# Side-chain requirements for binding a Sphingomonas ANTAR domain-containing protein

A helical surface that mixes small apolar residues with charged ones poses a double problem for a binder, which must cover the former closely while leaving the latter access to water or a polar partner. The site examined here, on an ANTAR domain-containing protein from Sphingomonas, was such a surface, and the binder was a 79-residue miniprotein. Nothing was tested at the bench, and all structures and effects on binding are computational predictions.

Target sequence: MAGQCDEPLDDRGTEAATPLSTGTVSILSKADRLRDRAARLRSEAVNCVAIAVRERDQDHAARLIDEAVTLTRRSAELLAKK

Starting binder sequence: SKAEAVAALESFVRENARSNVSEAEIRQAVRLAYRALDRVEREGGSESKEPGVDVAFLIFLELMSDEDAETAKRIMREA

Here is the predicted structure of the unmutated complex.
């Protein structure tokens, strides 16, 4: 049995929850944090674009687009981290 | 050239935009897409122009119907 949800490392008797998982979990946790941060940056870029295309002040719209490009670049850099 | 790229972008947007998008909105979107594509050059040469392309794509999605936008997103994911 297995509390299939509660104890990922003890009940595994199968490889699903165990030593490989411990090292893997640490790696996935870092990768998950980077992915989540990158996703937040992309979401912010999407918001900047949505505002910019509706903005009547052309200078403000241009600055929003510049920010969207910066956010998108930073997101890509996080995902490319070694 | 930049002029040819802008004309092509404008034609693409006009063909794919929702019917309720005004001429002013189309020109705004084209101007902003060009700015996004050009920004990398102004910062002194980047290894990649992909962020500007991604932003230009997002701009076009804002002018599309929900149906067309989902199709375009799917195509982008598969590429």
């Amino acid at each position: 049995m297995a509390g299939q949800c509660d104890e990922p490392l003890d009940d595994r008797g199968t490889e699903a929850a165990t030593p490989l998982s411990t090292g893997t979990v640490s790696i996935l946790s870092k990768a998950d944090r980077l992915r989540d941060r990158a996703a937040r940056l992309r979401s912010e870029a999407v918001n900047c674009v949505a505002i910019a295309v509706r903005e009547r002040d052309q200078d403000h719209a241009a600055r929003l687009i510049d920010e969207a490009v910066t956010l998108t670049r930073r997101s890509a850099e996080l995902l490319a981290k070694k | 050239s930049k002029a040819e790229a802008v004309a092509a972008l404008e034609s693409f947007v006009r063909e794919n935009a929702r019917s309720n998008v005004s001429e002013a909105e189309i020109r705004q979107a084209v101007r902003l897409a060009y700015r996004a594509l050009d920004r990398v050059e102004r910062e002194g040469g980047s290894e990649s122009k992909e962020p500007g392309v991604d932003v230009a794509f997002l701009i076009f999605l804002e002018l599309m119907s929900d149906e067309d936008a989902e199709t375009a997103k799917r195509i982008m994911r598969e590429a």

In the starting model, the binder's second and third helices lay against target valines, alanines and I65, with salt bridges reaching target R54, D66 and R73. Each trial altered the parent sequence, meaning the best design obtained up to that point, and was compared with it.

## The two ends of the third binder helix

In the first trial, binding with P51->I and T71->E was predicted to improve. Like the proline before it, binder I51 rested on target T72 and R73, whereas binder position 71 made no lasting contact in either form. Binder V40 now reached target V69, and binder V55 exchanged target I65 for T72. Isoleucine may have seated this end of the helix better, although the two changes were not separated. Both entered the parent sequence.

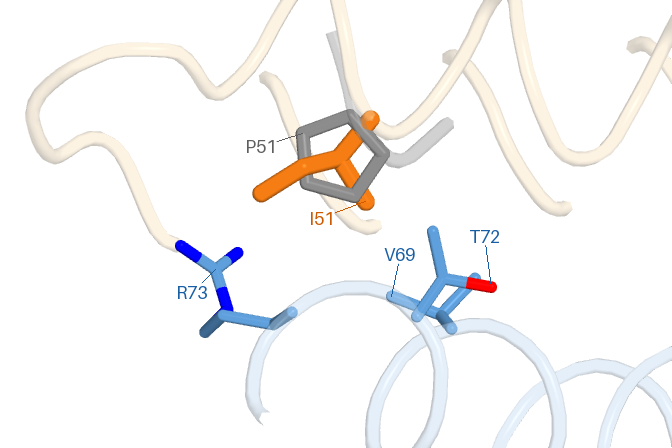
P51->I is shown with target V69, T72 and R73, with the old side chain in gray, the new one in orange and target residues in blue. In every panel, a dashed line is a polar contact in that particular model; the text goes by what most predictions agree on, which may be fewer bonds.

The mutant E62->N was computationally classified as affinity-reducing. Asparagine kept the glutamate's packing against target A50 and V53, so the contacts did not explain the loss. Removing a negative charge near target R54 may have mattered, though the salt bridge seen there in the starting model was not evident in this parent.

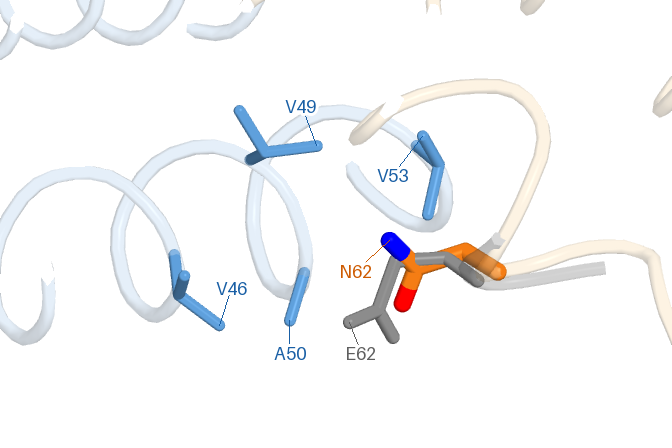
E62->N is shown with target V46, V49, A50 and V53.

Judged against the parent sequence, the variant with L32->G, V40->N, E47->A and E62->K had a far looser predicted hold, and no reliable pose emerged. Binder L32 had covered target A52, V53, A61 and I65, which glycine could not do. Asparagine made the contact with target V69 polar, lysine reversed the charge near target R54, and alanine replaced a residue that only grazed target A76. The blame could not be apportioned.

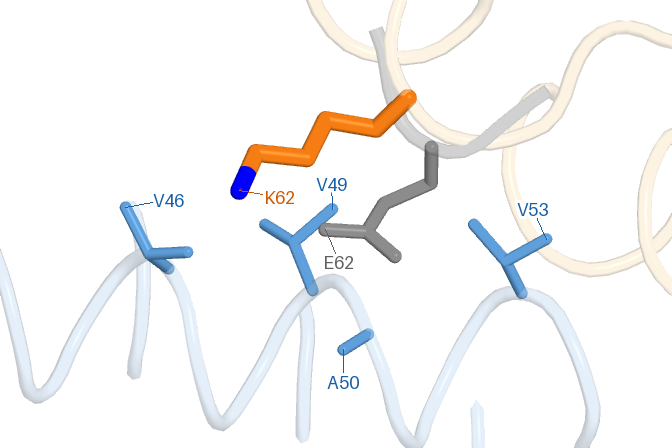
E62->K is shown with target V46, V49, A50 and V53, with the variant laid onto the earlier design's pose.

Should the binder carry R39->Y and E62->W, its affinity was expected to fall sharply. Tyrosine still lay against target D66 and V69 and hydrogen-bonded to T70, but it lacked the arginine's salt bridge to D66. Tryptophan extended the contact at binder position 62 from target A50 and V53 to V46 and V49. The broader packing apparently did not compensate for the lost charges or the added bulk.

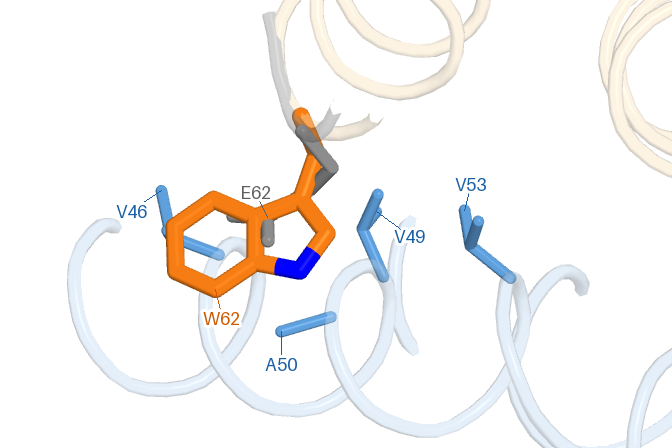
E62->W is shown with target V46, V49, A50 and V53.

## The apolar middle of the site

For L32->E alone, the computed call was much worse. Where leucine had spanned target A52, V53, A61 and I65, glutamate touched only I65. A carboxylate is costly to strip of water, and this patch offered no compensating charge, which probably accounted for the loss.

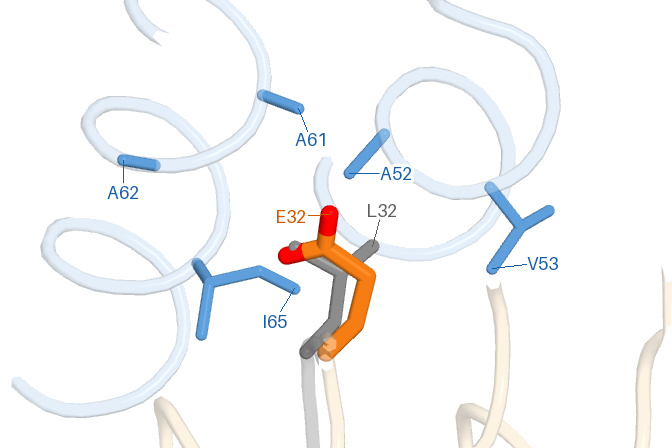
L32->E is shown with target A52, V53, A61, A62 and I65.

Binding with V40->I, E47->Y, I51->L and I59->V was predicted to worsen greatly. Binder positions 40 and 51 kept their target partners, V69 for the former and T72 and R73 for the latter, while tyrosine traded a glancing contact with target A76 for packing on A80. The shorter valine at binder position 59 retained target V49 but lost I65. That gap was a plausible cause, although it was not tested alone.

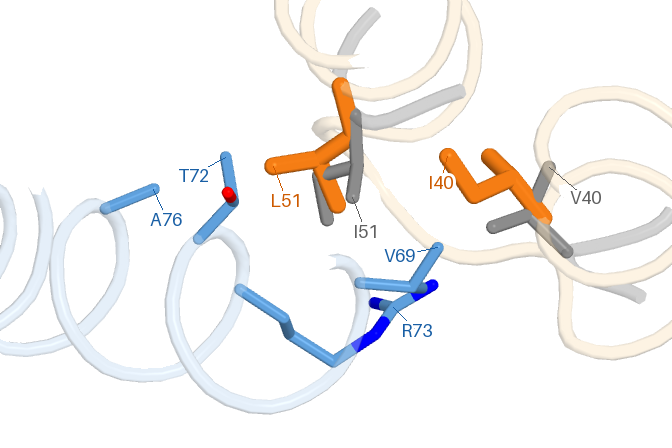
I51->L and V40->I are shown with target V69, T72, R73 and A76.

The mutant combining Q28->E, R39->E, I51->L and I59->R was classified as strongly affinity-reducing by prediction, and could not be placed with confidence. Binder Q28 had hydrogen-bonded to the backbone of target A52 and E55, and glutamate lacks its donor group. Binder R39 had paired with target D66, which glutamate would repel. Beside the mild exchange at position 51, arginine brought a charge to the contact with target V49 and I65. Any of these could have contributed.

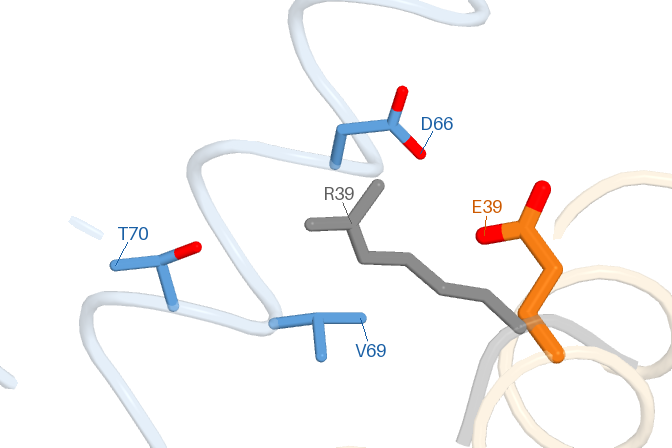
R39->E is shown with target D66, V69 and T70, with the variant laid onto the earlier design's pose.

Relative to the parent sequence, the modelled hold of the S46->Q and V55->A variant was far looser. Binder position 46, in a loop, had no persistent target contact before or after. Binder V55, however, had lain across target A68, V69 and T72, and alanine only brushed V69. Lost apolar packing was the likelier explanation, though an effect of the loop change could not be excluded.

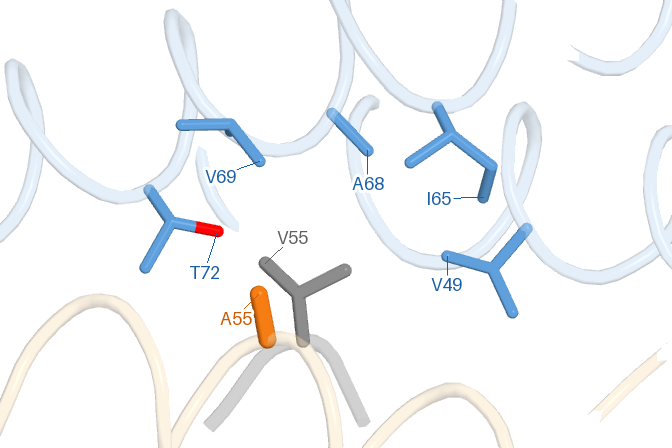
V55->A is shown with target V49, I65, A68, V69 and T72.

With L32->F in the binder, affinity was expected to hold about steady. Phenylalanine covered target A52, V53, A61 and I65 just as leucine had. Binder Q28 lost its hydrogen bonds to the target backbone, while binder R35 gained packing on target I65 and binder G44 a backbone hydrogen bond to target R73. The patch thus seemed to accept a larger apolar group without rewarding it, and leucine was retained.

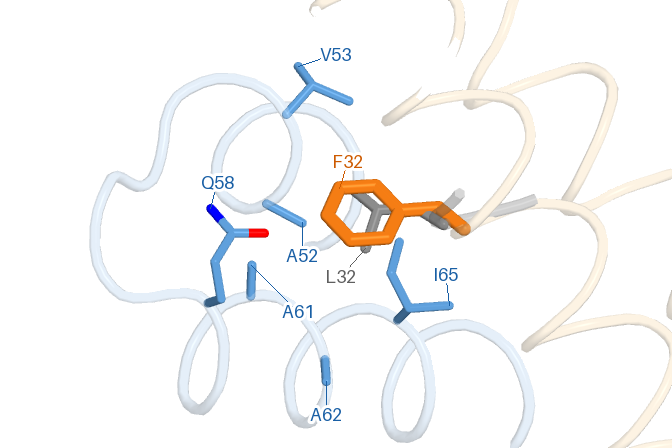
L32->F is shown with target A52, V53, Q58, A61, A62 and I65.

The predicted call on L32->D, R35->Q, I51->V and I59->L was much worse, with no dependable pose. Aspartate put a carboxylate at the apolar position where glutamate had already fared poorly, making it the leading suspect. The other changes simultaneously altered the binder's contacts with target A62, with T72 and R73, and with V49 and I65, and their effects remained unresolved.

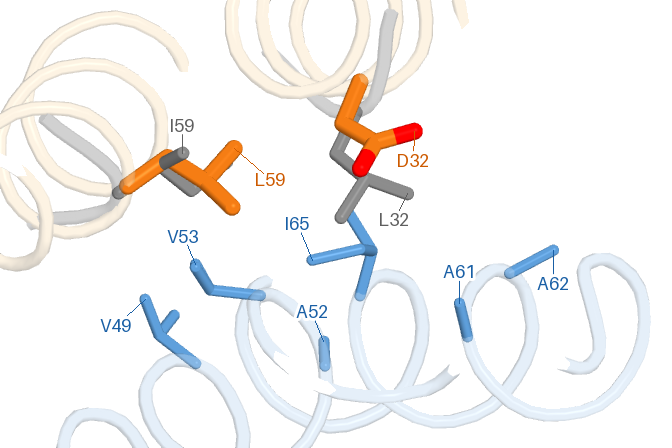
L32->D and I59->L are shown with target V49, A52, V53, A61, A62 and I65.

## The second binder helix and the polar margin

Binding with Y34->F was predicted to improve, and the change joined the parent sequence. Neither ring at this binder position made sustained contact with the target, so the interface offered no explanation. Removing the hydroxyl may have favored packing within the binder itself.

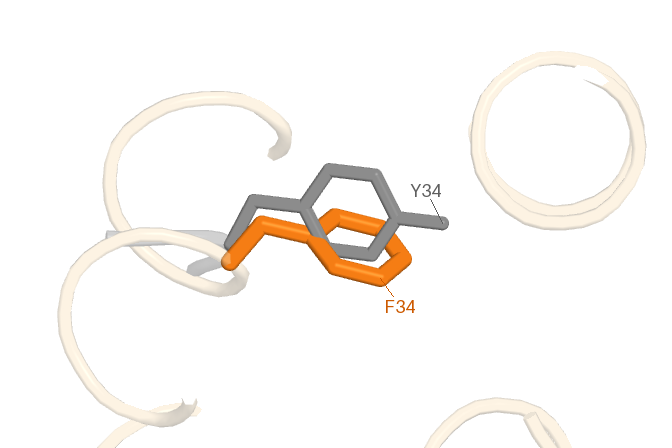
Y34->F is shown, with no target residue close enough to be drawn.

The mutant S48->E was computed to be strongly affinity-reducing. Binder S48 had hydrogen-bonded to target R73, and glutamate instead packed against that arginine and formed a salt bridge with it. However, the new carboxylate lay close to target E77, and binder R39 now sat near the like-charged target R73. These repulsions may have outweighed the new ion pair.

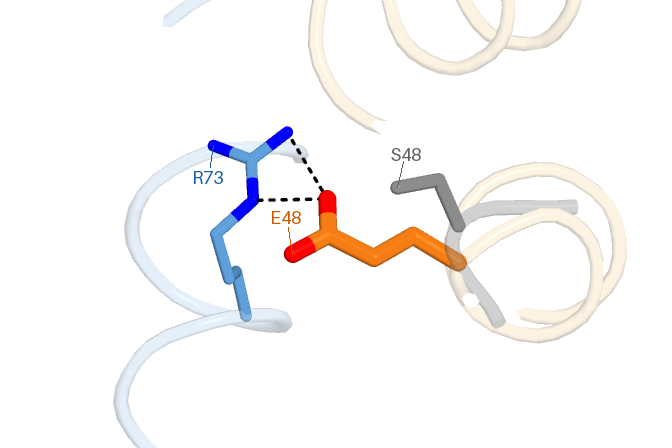
S48->E is shown with target R73.

Compared with the parent sequence, the R35->E variant's predicted hold was neither appreciably firmer nor looser. Arginine had packed on target A62, hydrogen-bonded to its backbone and paired with target D66, whereas glutamate scarcely reached A62. A new salt bridge between binder E25 and target R54 may have compensated, or the exposed arginine may have contributed little. The change was not kept.

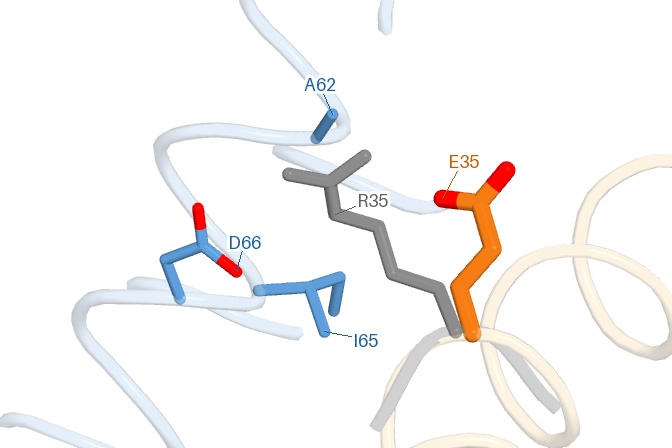
R35->E is shown with target A62, I65 and D66.

Should the binder carry K2->R, V40->A, D66->E and A72->G, its affinity was expected to rise. Of these binder positions only 40 met the target, where valine's packing on V69 gave way to a hydrogen bond from the alanine backbone to R73. Binder G44 also bonded to target R73 through its backbone, binder E43 hydrogen-bonded to target T70, and binder I59 reached target V53. A smaller residue may have allowed a closer approach, but no change was isolated. All four passed into the parent sequence.

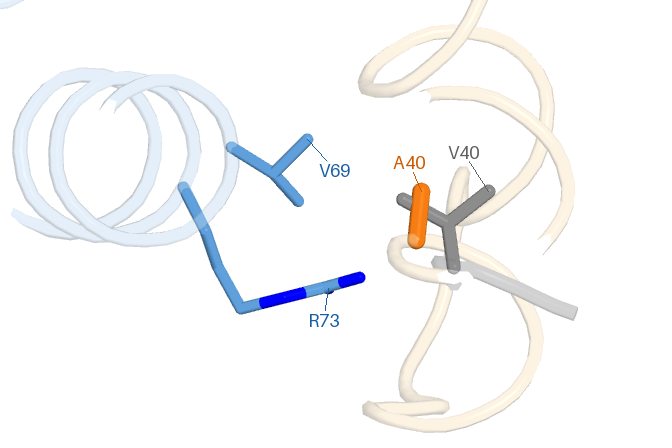
V40->A is shown with target V69 and R73.

## The third binder helix and its approaching loop

For L58->F, the computed call was essentially no difference. The ring kept leucine's contacts with target V46 and V49 and extended to R42, while binder V55 regained target I65. Leucine presumably covered the useful apolar surface already, and it stayed in place.

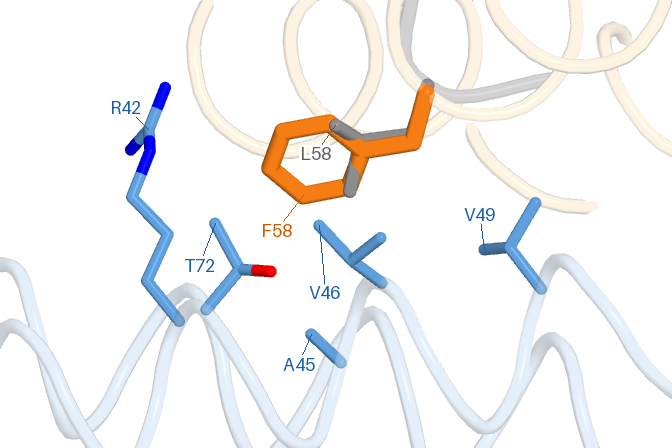
L58->F is shown with target R42, A45, V46, V49 and T72.

Binding with R39->K and I59->W was predicted to worsen markedly. Lysine still lay on target D66 and V69 but formed no salt bridge. Tryptophan added target A52 to the isoleucine's partners, V49, V53 and I65, while binder L32 shifted from target A52 to A62 and binder E62 lost its salt bridge to target R54. Crowding by the indole, the lost arginine pairing, or both could have been responsible.

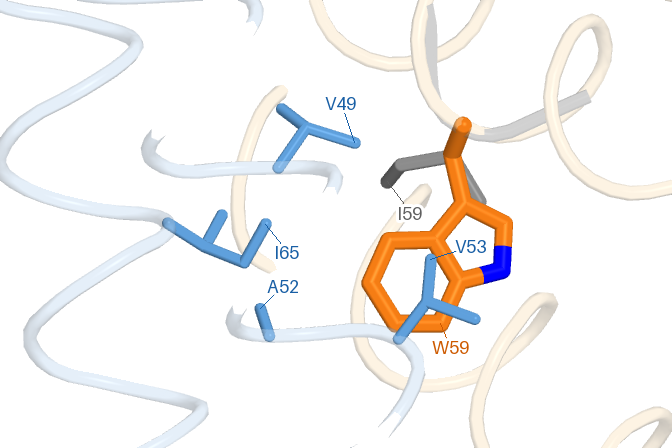
I59->W is shown with target V49, A52, V53 and I65.

The mutant bearing Q28->E, R39->E, A40->I and I59->E was classed as severely affinity-reducing in the prediction, which yielded no trustworthy pose. The first two changes again removed the donor to the target backbone and set like charge against target D66. Isoleucine added bulk where the binder backbone had met target R73, and glutamate replaced the apolar cover of target V49, V53 and I65. Their separate costs were unknown.

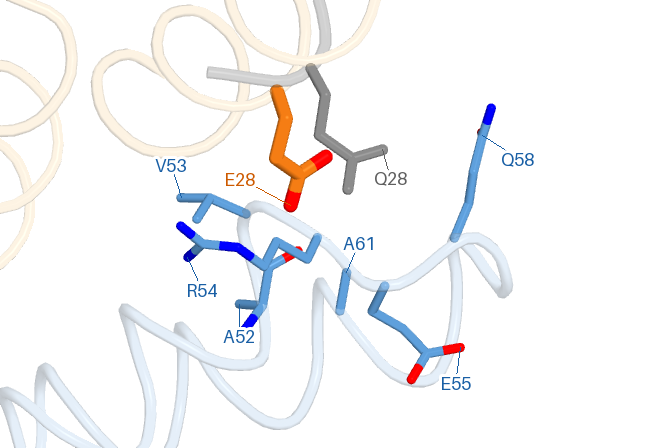
Q28->E is shown with target A52, V53, R54, E55, Q58 and A61, with the variant laid onto the earlier design's pose.

Set against the parent sequence, the G45->E variant's modelled hold was about the same. The glycine in this binder loop had only skimmed target R73, and glutamate found no stable partner. Binder G44 lost its backbone hydrogen bond to R73, which suggested that this bond was not essential. The change was not adopted.

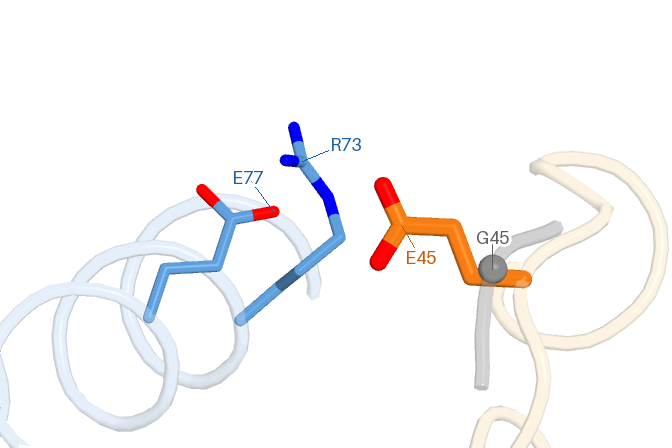
G45->E is shown with target R73 and E77.

## Requirements of the site

The best design overall carried K2->R, Y34->F, V40->A, P51->I, D66->E, T71->E and A72->G. It was predicted to bind far better than the starting sequence, through a confidently modelled interface.

Final binder sequence: SRAEAVAALESFVRENARSNVSEAEIRQAVRLAFRALDRAEREGGSESKEIGVDVAFLIFLELMSEEDAEEGKRIMREA

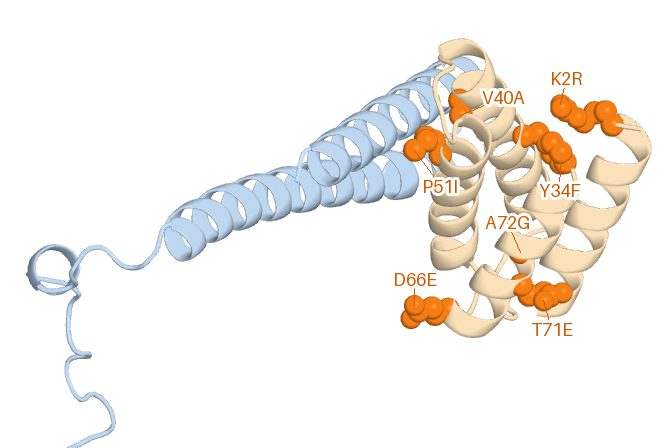
The whole final complex is shown with the target in pale blue, the binder in pale orange and the side chains that differ from the start as orange spheres.

The predictions favored continuous apolar cover of the target's valines, alanines and I65. The clearest case was binder position 32, which accepted leucine or phenylalanine but not glutamate. Leucine and phenylalanine likewise served equally at binder position 58. Binder I51, V55 and I59 completed this surface, and variants that shrank, enlarged or charged these residues fared poorly, although always alongside other changes.

At the margin, the predictions favored binder E62 near target R54 and a serine rather than a glutamate at binder position 48, close to target R73 and E77. With less direct evidence, they supported binder R39 against target D66, Q28 as a donor to the target backbone, and a small residue at position 40, with E43 pairing with target R73. Binder positions 35 and 45 tolerated glutamate, and phenylalanine was preferred to tyrosine at position 34, away from the target. The models argued against placing charge on the apolar patch, leaving gaps in its cover, or adding a salt bridge that also brought like charges together.